Mutations in an antibody Fv modelled against a Moraxellaceae antirepressor protein

The target was an antirepressor protein C-terminal domain-containing protein from Moraxellaceae, possibly a single domain of it: MIQQNLPFVPVKSAGTTPSYCLSTVAKMLQLSPRKFIQWLATNHYIFKRQSQSAWEAYQSHVNSNLLTHHMIRIEHRSGEVSFEMQVRVTDKGINHFTQVLA

The starting antibody Fv, numbered sequentially along each chain, was: VH: QVQLQESGPGLVAPSQSLSITCTVSGFSHDDYEDNWVRQPPGKGLEWLGMILSDGSTYYNSALKSRLSISKDNSKSQVFLKMNSLHTDDTARYYCARAYEFDRSYWGQGTTLTVSS VL: DIVLTQSPASLSASVGETVTITCRASGNIDDDLAWYQQKQGKSPQLLVYYADDLGDGVPSRFSGSGSGTQYSLKINSLQPEDFGSYYCQHLDFDPETFGGGTKLEIK

Computed backbone of the complex, before any changes:
């Protein structure tokens, strides 16, 4: 049985395409972070697979390069380590949301 | 382990300028917010300002004319500068790095005393 | 600018008691509110974000609530390690402001 590799992006390089987490983008757009995230969910940009899981981007918005995913390593206060997918917004995504939310 | 360490001059005369450096190590993320917060002896927390990963800065409106926040990503350093110091600026100065709202990392702080 | 007013400024309680600390905003902040704990001589630590979401590793005896302009932090069954100062913070863009703090002391 071949174990599936965990997806992650090396952090040492931000890559060639800048991207920002949802709370940062909300601040860049001068929006309430909680309202921005709720708007993204309502308008089918992001979703959760289960109520307790992390946000994920719909594939159509990943394919159009509005949103992307970044694997992050989380060290909990207990000392346990987990890996989560984090939704990021590209520069193209920021321009898109600036226009749509104007 | 993520660690933040503030270093500054300790004692400065009134009317002079403050420069404090926050050095960050062990951080594996490339998108974050760096905040400066101060606490006068025996008093509460006062937010000074922030710098986002894209370099955008925001400042406490009451202090804005005296503050400057910058960073050097190649050295993993964030800088706080404050001009025209008063004795009321005596406080412990913290840097804090946030990743989303549910994770934040704080330095231990460095004390600034403004005294003639 | 949003001003956060915490009450009470100080409070004494015994281990095992339940306490509530309040934070009133001068205008609607849309649940963009955090609570921090600061033990004497230590840096602040996040307890609650988005008004009612617990931070990583925070015990369930802590809970946040509220909406609009009125927010509360409740600590059930106080433990010895819960004594210290508590601050609310508005998490929006400029300014991100703190409340004046609440000092929780052992009775």

All structures were modelled, so every effect on binding is a prediction rather than a measurement.

For light-chain Asp32→Tyr, predicted binding was far lower than for the starting design, which remained the parent. In CDR-L1, the aspartate had hydrogen-bonded to target Ser32 and the backbone of target Arg34. The candidate could not be placed reliably on the target, possibly because a bulky ring cannot replace a small carboxylate so close to the target backbone.

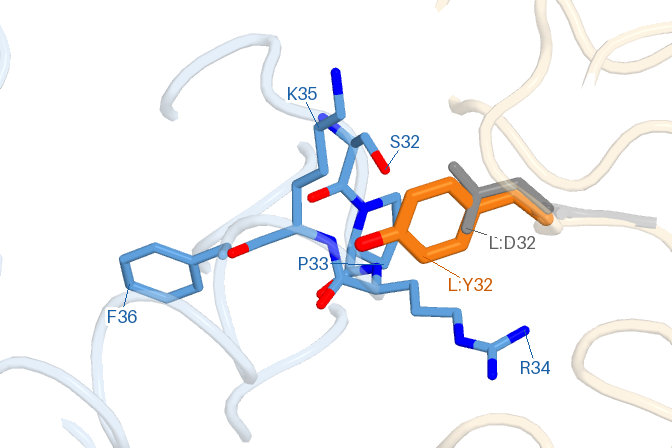
Light-chain Asp32→Tyr is laid onto the parent's pose, with the old side chain gray, the new one orange and target Ser32 through Phe36 blue. Throughout, dashed lines are the polar contacts of just the one model drawn; only those that persist from model to model count as bonds in the text.

Heavy-chain Glu100→Asp was predicted to be roughly affinity-neutral and was not kept. The shorter CDR-H3 side chain preserved the hydrogen bond to target Gln86 but no longer rested against target Cys21, suggesting that this packing contributed little.

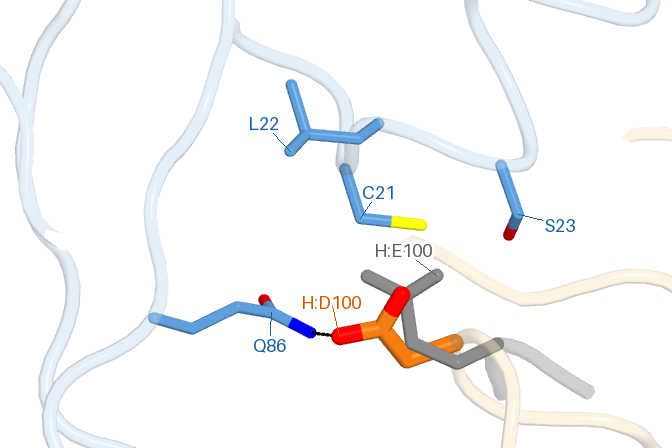
Heavy-chain Glu100→Asp is shown with target Cys21, Ser23 and Gln86.

With heavy-chain Asp31→Met and Met50→Asp plus light-chain Asp32→Tyr, the target was expected to be held far more weakly, and the parent stayed. Heavy-chain Asp31 had hydrogen-bonded to target Thr24 and the Cys21 backbone, while heavy-chain Met50 had lain against target Lys27. No dependable complex emerged. Because the light-chain tyrosine had been very damaging alone, the other mutations could not be judged.

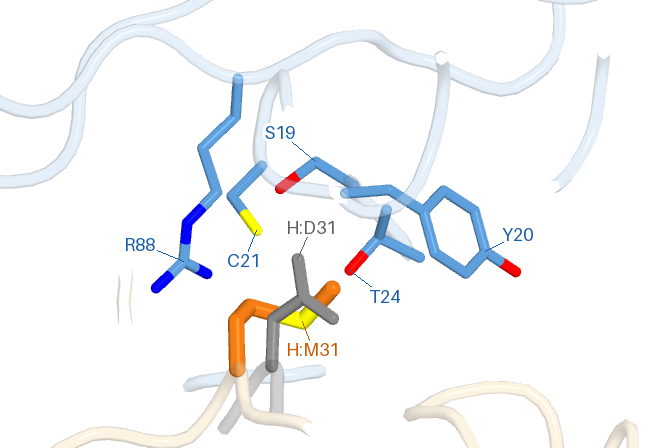
Heavy-chain Asp31→Met is shown with target Tyr20, Cys21, Thr24 and Arg88.

For heavy-chain His29→Ala, Asp30→Glu and Leu52→Phe, the computed verdict was much worse binding, and the candidate was dropped. The original residues had, respectively, touched target Ile72, formed a salt bridge with target Arg88 and packed against target Lys27. Lost packing or crowding could have been responsible, but the new arrangement was too uncertain to tell.

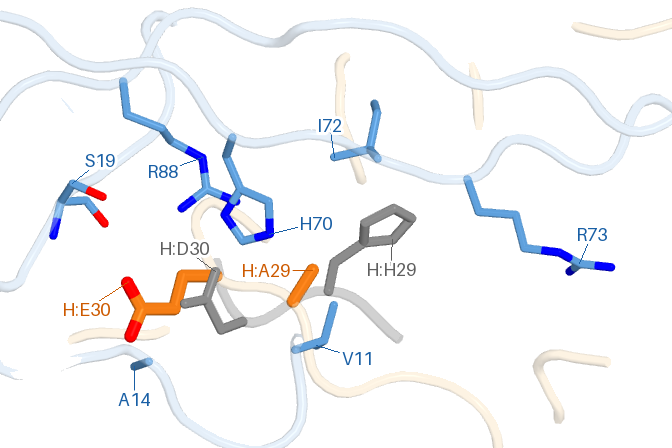
Heavy-chain Asp30→Glu and His29→Ala are laid onto the parent's pose near target Ile72, Arg73 and Arg88.

Heavy-chain Asp31→Glu with Asp54→Lys had essentially no predicted effect on binding, and neither was retained. Heavy-chain Glu31 still contacted target Tyr20, Cys21 and Arg88 but lost the aspartate's hydrogen bonds. Heavy-chain Lys54 stayed against target Tyr20 and left target Met28. A new hydrogen bond from heavy-chain Tyr105 to the backbone of target Glu75 may have offset these losses.

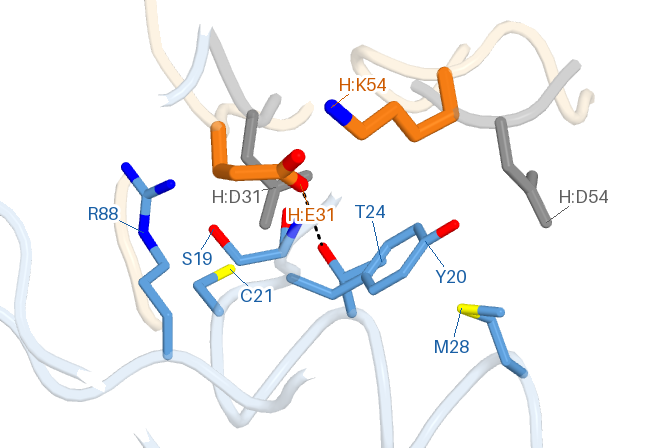
Heavy-chain Asp31→Glu and Asp54→Lys are shown with target Tyr20, Cys21, Thr24, Met28 and Arg88.

For heavy-chain Tyr58→Phe, predicted binding was higher, and this candidate became the parent. The CDR-H2 tyrosine had only grazed target Lys27 and Met28, and the phenylalanine grazed Lys27 alone. Elsewhere, heavy-chain Asp31 gained packing against target Thr24. Removing a hydroxyl with no target partner may have made the ring easier to bury, although such small contact changes explained little.

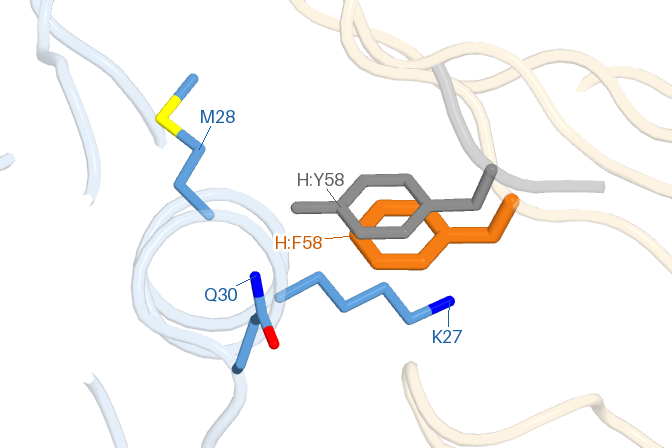
Heavy-chain Tyr58→Phe is shown with target Lys27, Met28 and Gln30.

Heavy-chain Glu100→Asp with light-chain Asp32→Glu and Phe93→Tyr was computed to be affinity-reducing and was set aside. Heavy-chain Asp100 lacked the hydrogen bond to target Gln86, while light-chain Tyr93 preserved packing against target Lys27, Gln30 and Leu31. Light-chain Glu32 kept its hydrogen bonds and also pressed against target Arg34, but light-chain Tyr50 lost contact with target Pro33 and Arg34. The longer acid may have displaced that ring, though its effect was not isolated.

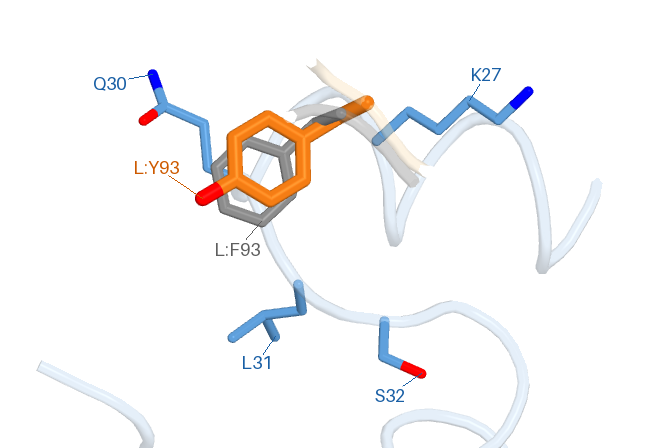
Light-chain Phe93→Tyr is shown with target Lys27, Gln30 and Leu31.

With heavy-chain Met50→Glu and Phe101→Leu plus light-chain Tyr50→Thr, a far weaker hold on the target was predicted, so the parent was unchanged. Heavy-chain Met50 and Phe101 had both contacted target Lys27, the latter also reaching target Ser23 and Pro33. Light-chain Tyr50 had covered target Pro33, Arg34 and Ile37. The candidate found no well-defined position, perhaps because so much nonpolar surface facing the target's helices was removed at once.

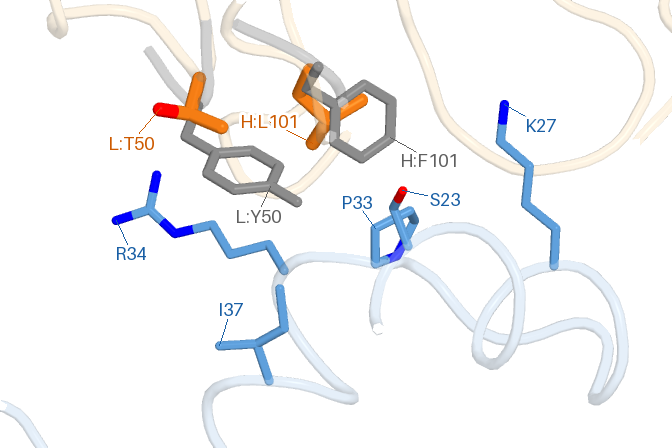
Light-chain Tyr50→Thr and heavy-chain Phe101→Leu are shown with target Ser23, Lys27, Pro33, Arg34 and Ile37.

The verdict on heavy-chain Glu100→Asp with light-chain Phe93→Tyr and Glu96→Tyr was improved predicted binding, and all three entered the parent. In CDR-L3, position 96 exchanged a salt bridge with target Lys27 for a hydrogen bond to target Gln30, while the other two mutated residues made only glancing contact. Light-chain Asp30 and Asp92 gained contacts with target Ser32, and light-chain Asp32 with target Pro33. The earlier candidate sharing two of these mutations had fared worse, which pointed to light-chain Tyr96, the preserved light-chain Asp32 or both.

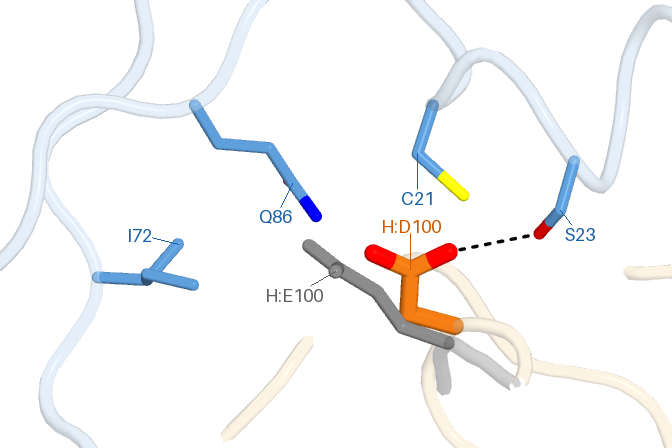
Heavy-chain Glu100→Asp is shown with target Cys21, Ser23, Ile72 and Gln86.

Heavy-chain Asp100→Leu with light-chain Asp94→Gly and Tyr96→Phe had a strongly unfavorable modelled effect on binding and was discarded. The leucine reached target Ile72 and Ile74, but both light-chain positions lost their hydrogen bonds to target Gln30, and heavy-chain Met50 left target Lys27. Phenylalanine lacks tyrosine's hydroxyl, and the added hydrophobic contact apparently did not make up for the lost polar ones.

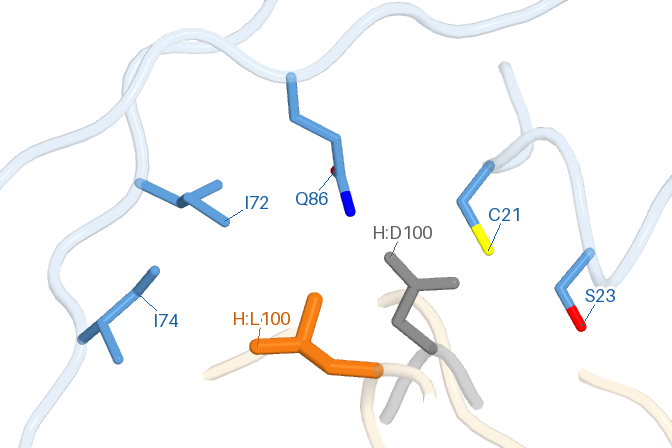
Heavy-chain Asp100→Leu is shown with target Cys21, Ile72, Ile74 and Gln86.

For heavy-chain Ala98→Glu, computed binding was lower, and the parent kept its alanine. That CDR-H3 residue had made no lasting target contact, whereas the glutamate formed a salt bridge with target Lys27. Heavy-chain His29 gained contact with target Arg73, and light-chain Asp30 lost contact with target Ser32. With heavy-chain Glu33 already paired to the lysine, burying another acid may have cost more than it returned in this setting.

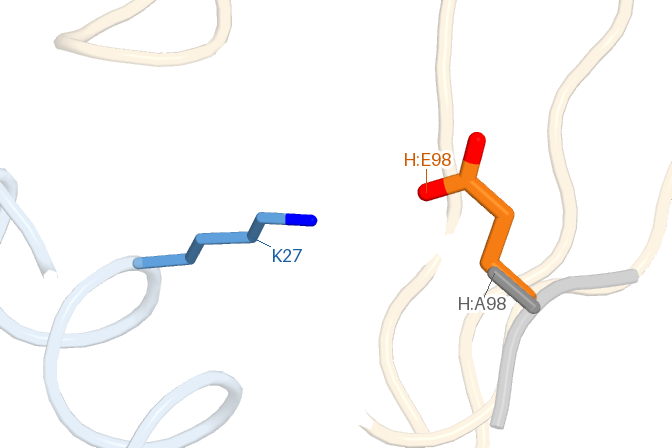
Heavy-chain Ala98→Glu is shown with target Lys27.

Heavy-chain Asp30→Pro and Tyr99→Asn with light-chain Tyr50→Trp were predicted to be sharply affinity-reducing and were not adopted. The proline traded a salt bridge with target Arg88 for packing against target Ile72, and the asparagine lost the tyrosine's faint contact with that isoleucine. The tryptophan maintained the contacts with target Arg34 and added Ile37. Heavy-chain Asp31 now paired with target Arg88 but lost its hydrogen bond and packing with target Thr24, so a rearranged CDR-H1 was one possible cause.

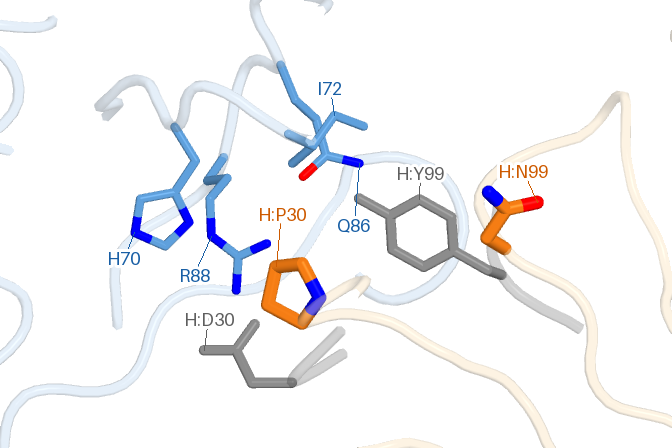
Heavy-chain Asp30→Pro and Tyr99→Asn are shown with target Ile72, Gln86 and Arg88.

With heavy-chain Phe101→Ser and light-chain Asp32→Phe, the target was expected to be held much more weakly, and the parent stood. In this parent, heavy-chain Phe101 only brushed target Ser23 and Lys27, whereas light-chain Asp32 engaged target Ser32, Pro33 and Arg34. No reliable arrangement was obtained. The result echoed tyrosine at the same light-chain position, although the serine may also have contributed.

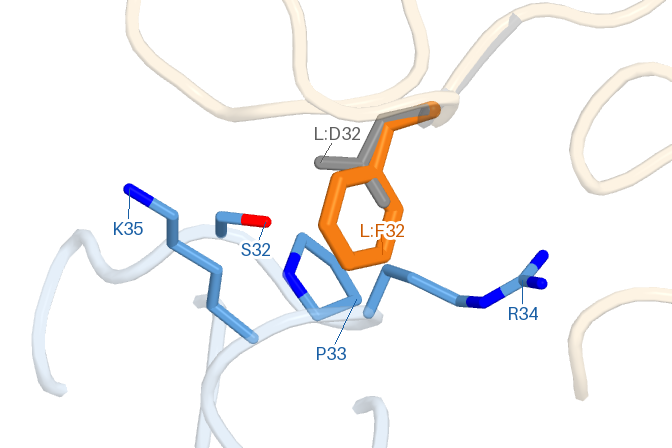
Light-chain Asp32→Phe is laid onto the parent's pose beside target Ser32 through Lys35.

For heavy-chain Phe58→Leu with light-chain Asp56→Glu and Leu91→Ile, the computed verdict was greatly worsened binding, and none was kept. In CDR-L2, Asp56 had hydrogen-bonded to target His76 and Arg77, but the glutamate made no stable contact, suggesting that charge alone was insufficient there. Heavy-chain Leu58 lost the ring's contact with target Gln30, while light-chain position 91 remained at the fringe of target Pro33. A new salt bridge between light-chain Asp52 and target Arg34 evidently did not compensate.

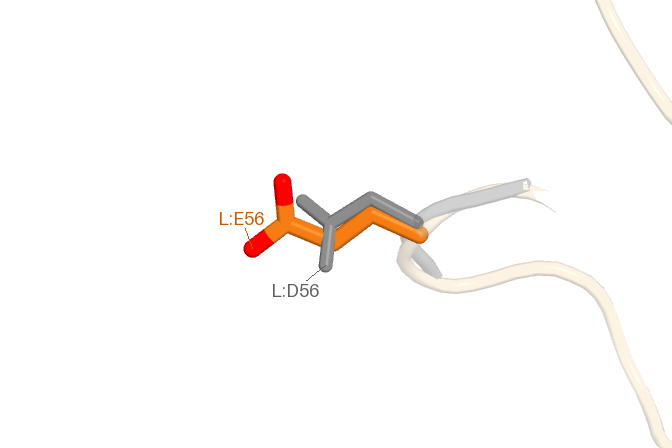
Light-chain Asp56→Glu is shown with the parent laid onto the candidate's pose.

The effect of heavy-chain Arg103→Asp with light-chain Tyr50→Lys on binding was predicted to be unfavorable, leaving the parent in place. The aspartate replaced packing against target Ile74 with a salt bridge to target Arg77. The lysine lost the tyrosine's contacts with target Arg34, and light-chain Asp32 lost its hydrogen bond to that residue's backbone. Repulsion between the lysine and the target arginine plausibly disturbed this patch.

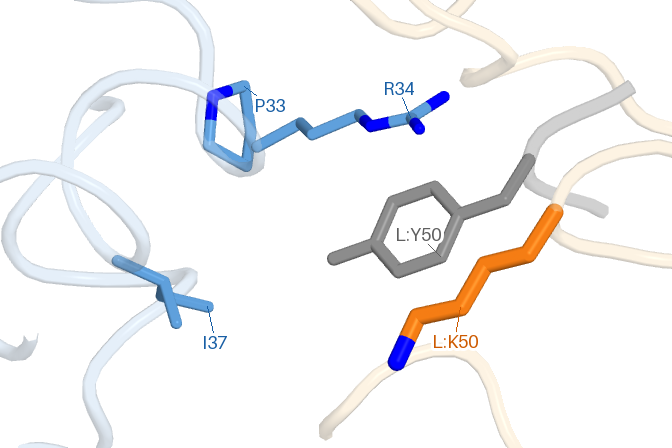
Light-chain Tyr50→Lys is shown with target Pro33, Arg34 and Ile37.

For light-chain Asp56→Asn and Tyr96→Val, modelled binding was far lower, and the candidate was rejected. The first mutation removed a negative charge beside target His76 and Arg77, and the second removed the side chain that hydrogen-bonded to target Gln30. Either could have mattered, but the complex was too poorly defined to show what had changed.

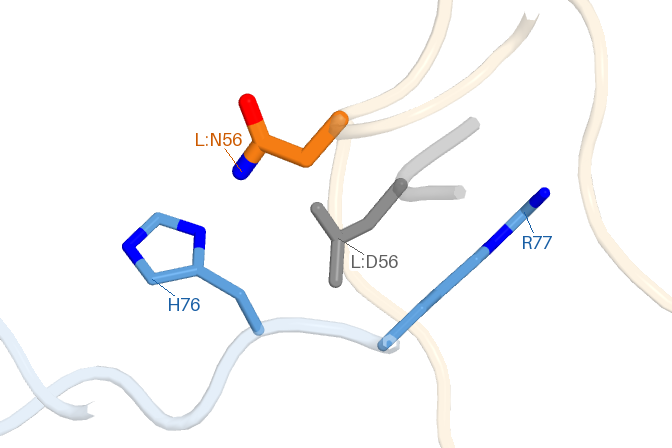
Light-chain Asp56→Asn is shown with target His76 and Arg77.

Heavy-chain Glu33→Asp with Phe101→Met was predicted to be affinity-enhancing and gave the new parent. The shorter CDR-H1 acid kept the salt bridge to target Lys27 without packing against it. The methionine settled against target Ser23 and Pro33, where the ring's contact had become marginal. Heavy-chain Asp100 gained packing against target Cys21, although light-chain Tyr50 lost a backbone hydrogen bond to target Arg34. A flexible nonpolar chain may have fitted this surface better, but the two mutations were not separated.

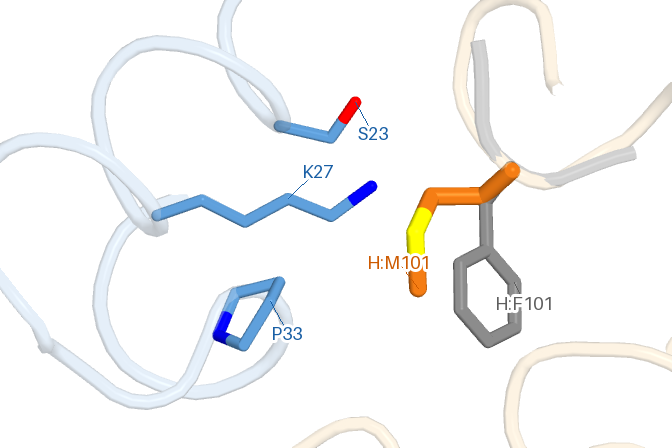
Heavy-chain Phe101→Met is shown with target Ser23, Lys27 and Pro33.

With heavy-chain Ser53→Pro, Asp54→Asn and Ala98→Glu, the target was expected to be held more tightly, and all three were adopted. In CDR-H2, the proline kept contact with target Tyr20 and added Thr24, while the asparagine remained against target Tyr20 and Met28. The glutamate again paired with target Lys27. Heavy-chain Asp33 gained a hydrogen bond to target Thr24, and the salt bridge to target Arg88 passed from heavy-chain Asp30 to Asp31. The glutamate had been unfavorable alone, so either its altered surroundings, including the shorter heavy-chain Asp33, now accommodated it, or the CDR-H2 mutations outweighed its cost.

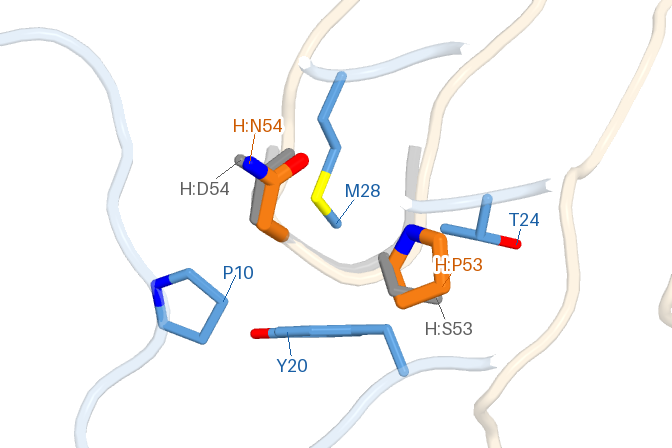
Heavy-chain Asp54→Asn and Ser53→Pro are shown with target Tyr20, Thr24 and Met28.

This candidate was the best overall, with far better predicted binding than the starting design and a confidently modelled interface. It carried heavy-chain Glu33→Asp, Ser53→Pro, Asp54→Asn, Tyr58→Phe, Ala98→Glu, Glu100→Asp and Phe101→Met, together with light-chain Phe93→Tyr and Glu96→Tyr.

Its sequence was: VH: QVQLQESGPGLVAPSQSLSITCTVSGFSHDDYDDNWVRQPPGKGLEWLGMILPNGSTFYNSALKSRLSISKDNSKSQVFLKMNSLHTDDTARYYCAREYDMDRSYWGQGTTLTVSS VL: DIVLTQSPASLSASVGETVTITCRASGNIDDDLAWYQQKQGKSPQLLVYYADDLGDGVPSRFSGSGSGTQYSLKINSLQPEDFGSYYCQHLDYDPYTFGGGTKLEIK

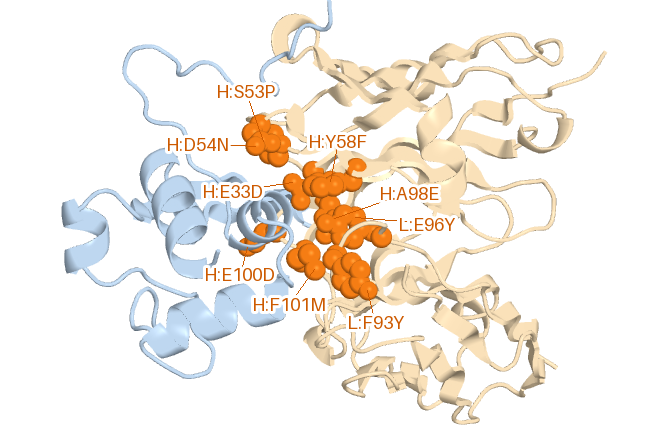
The whole final complex is shown with the target pale blue, the binder pale orange and the side chains that differ from the start as orange spheres.

Overall, the predictions favored a binder that met this target's basic and polar residues with well-placed acids and surrounded them with nonpolar packing. Around target Lys27, that meant heavy-chain Asp33 and, depending on context, Glu98, flanked by heavy-chain Met50 and Leu52. Heavy-chain Pro53 and Asn54 covered target Tyr20, flexible heavy-chain Met101 lay against target Ser23 and Pro33, and a CDR-H1 aspartate paired with target Arg88. On the light chain, the favored residues were a short acid at position 32 for target Ser32 and the Arg34 backbone, tyrosine at 50 against target Pro33 and Arg34, aspartate at 56 for target His76 and Arg77, and a hydrogen-bonding tyrosine at 96 for target Gln30.

The clearest feature to avoid was an aromatic ring at light-chain position 32. Replacing light-chain Tyr50, Asp56 or Tyr96 was also disfavored, although those mutations were only seen in combinations. New salt bridges or hydrophobic contacts did not ensure better predicted binding, and the predictions favored adding them while the light-chain hydrogen bonds from Asp32 and Asp56 stayed in place.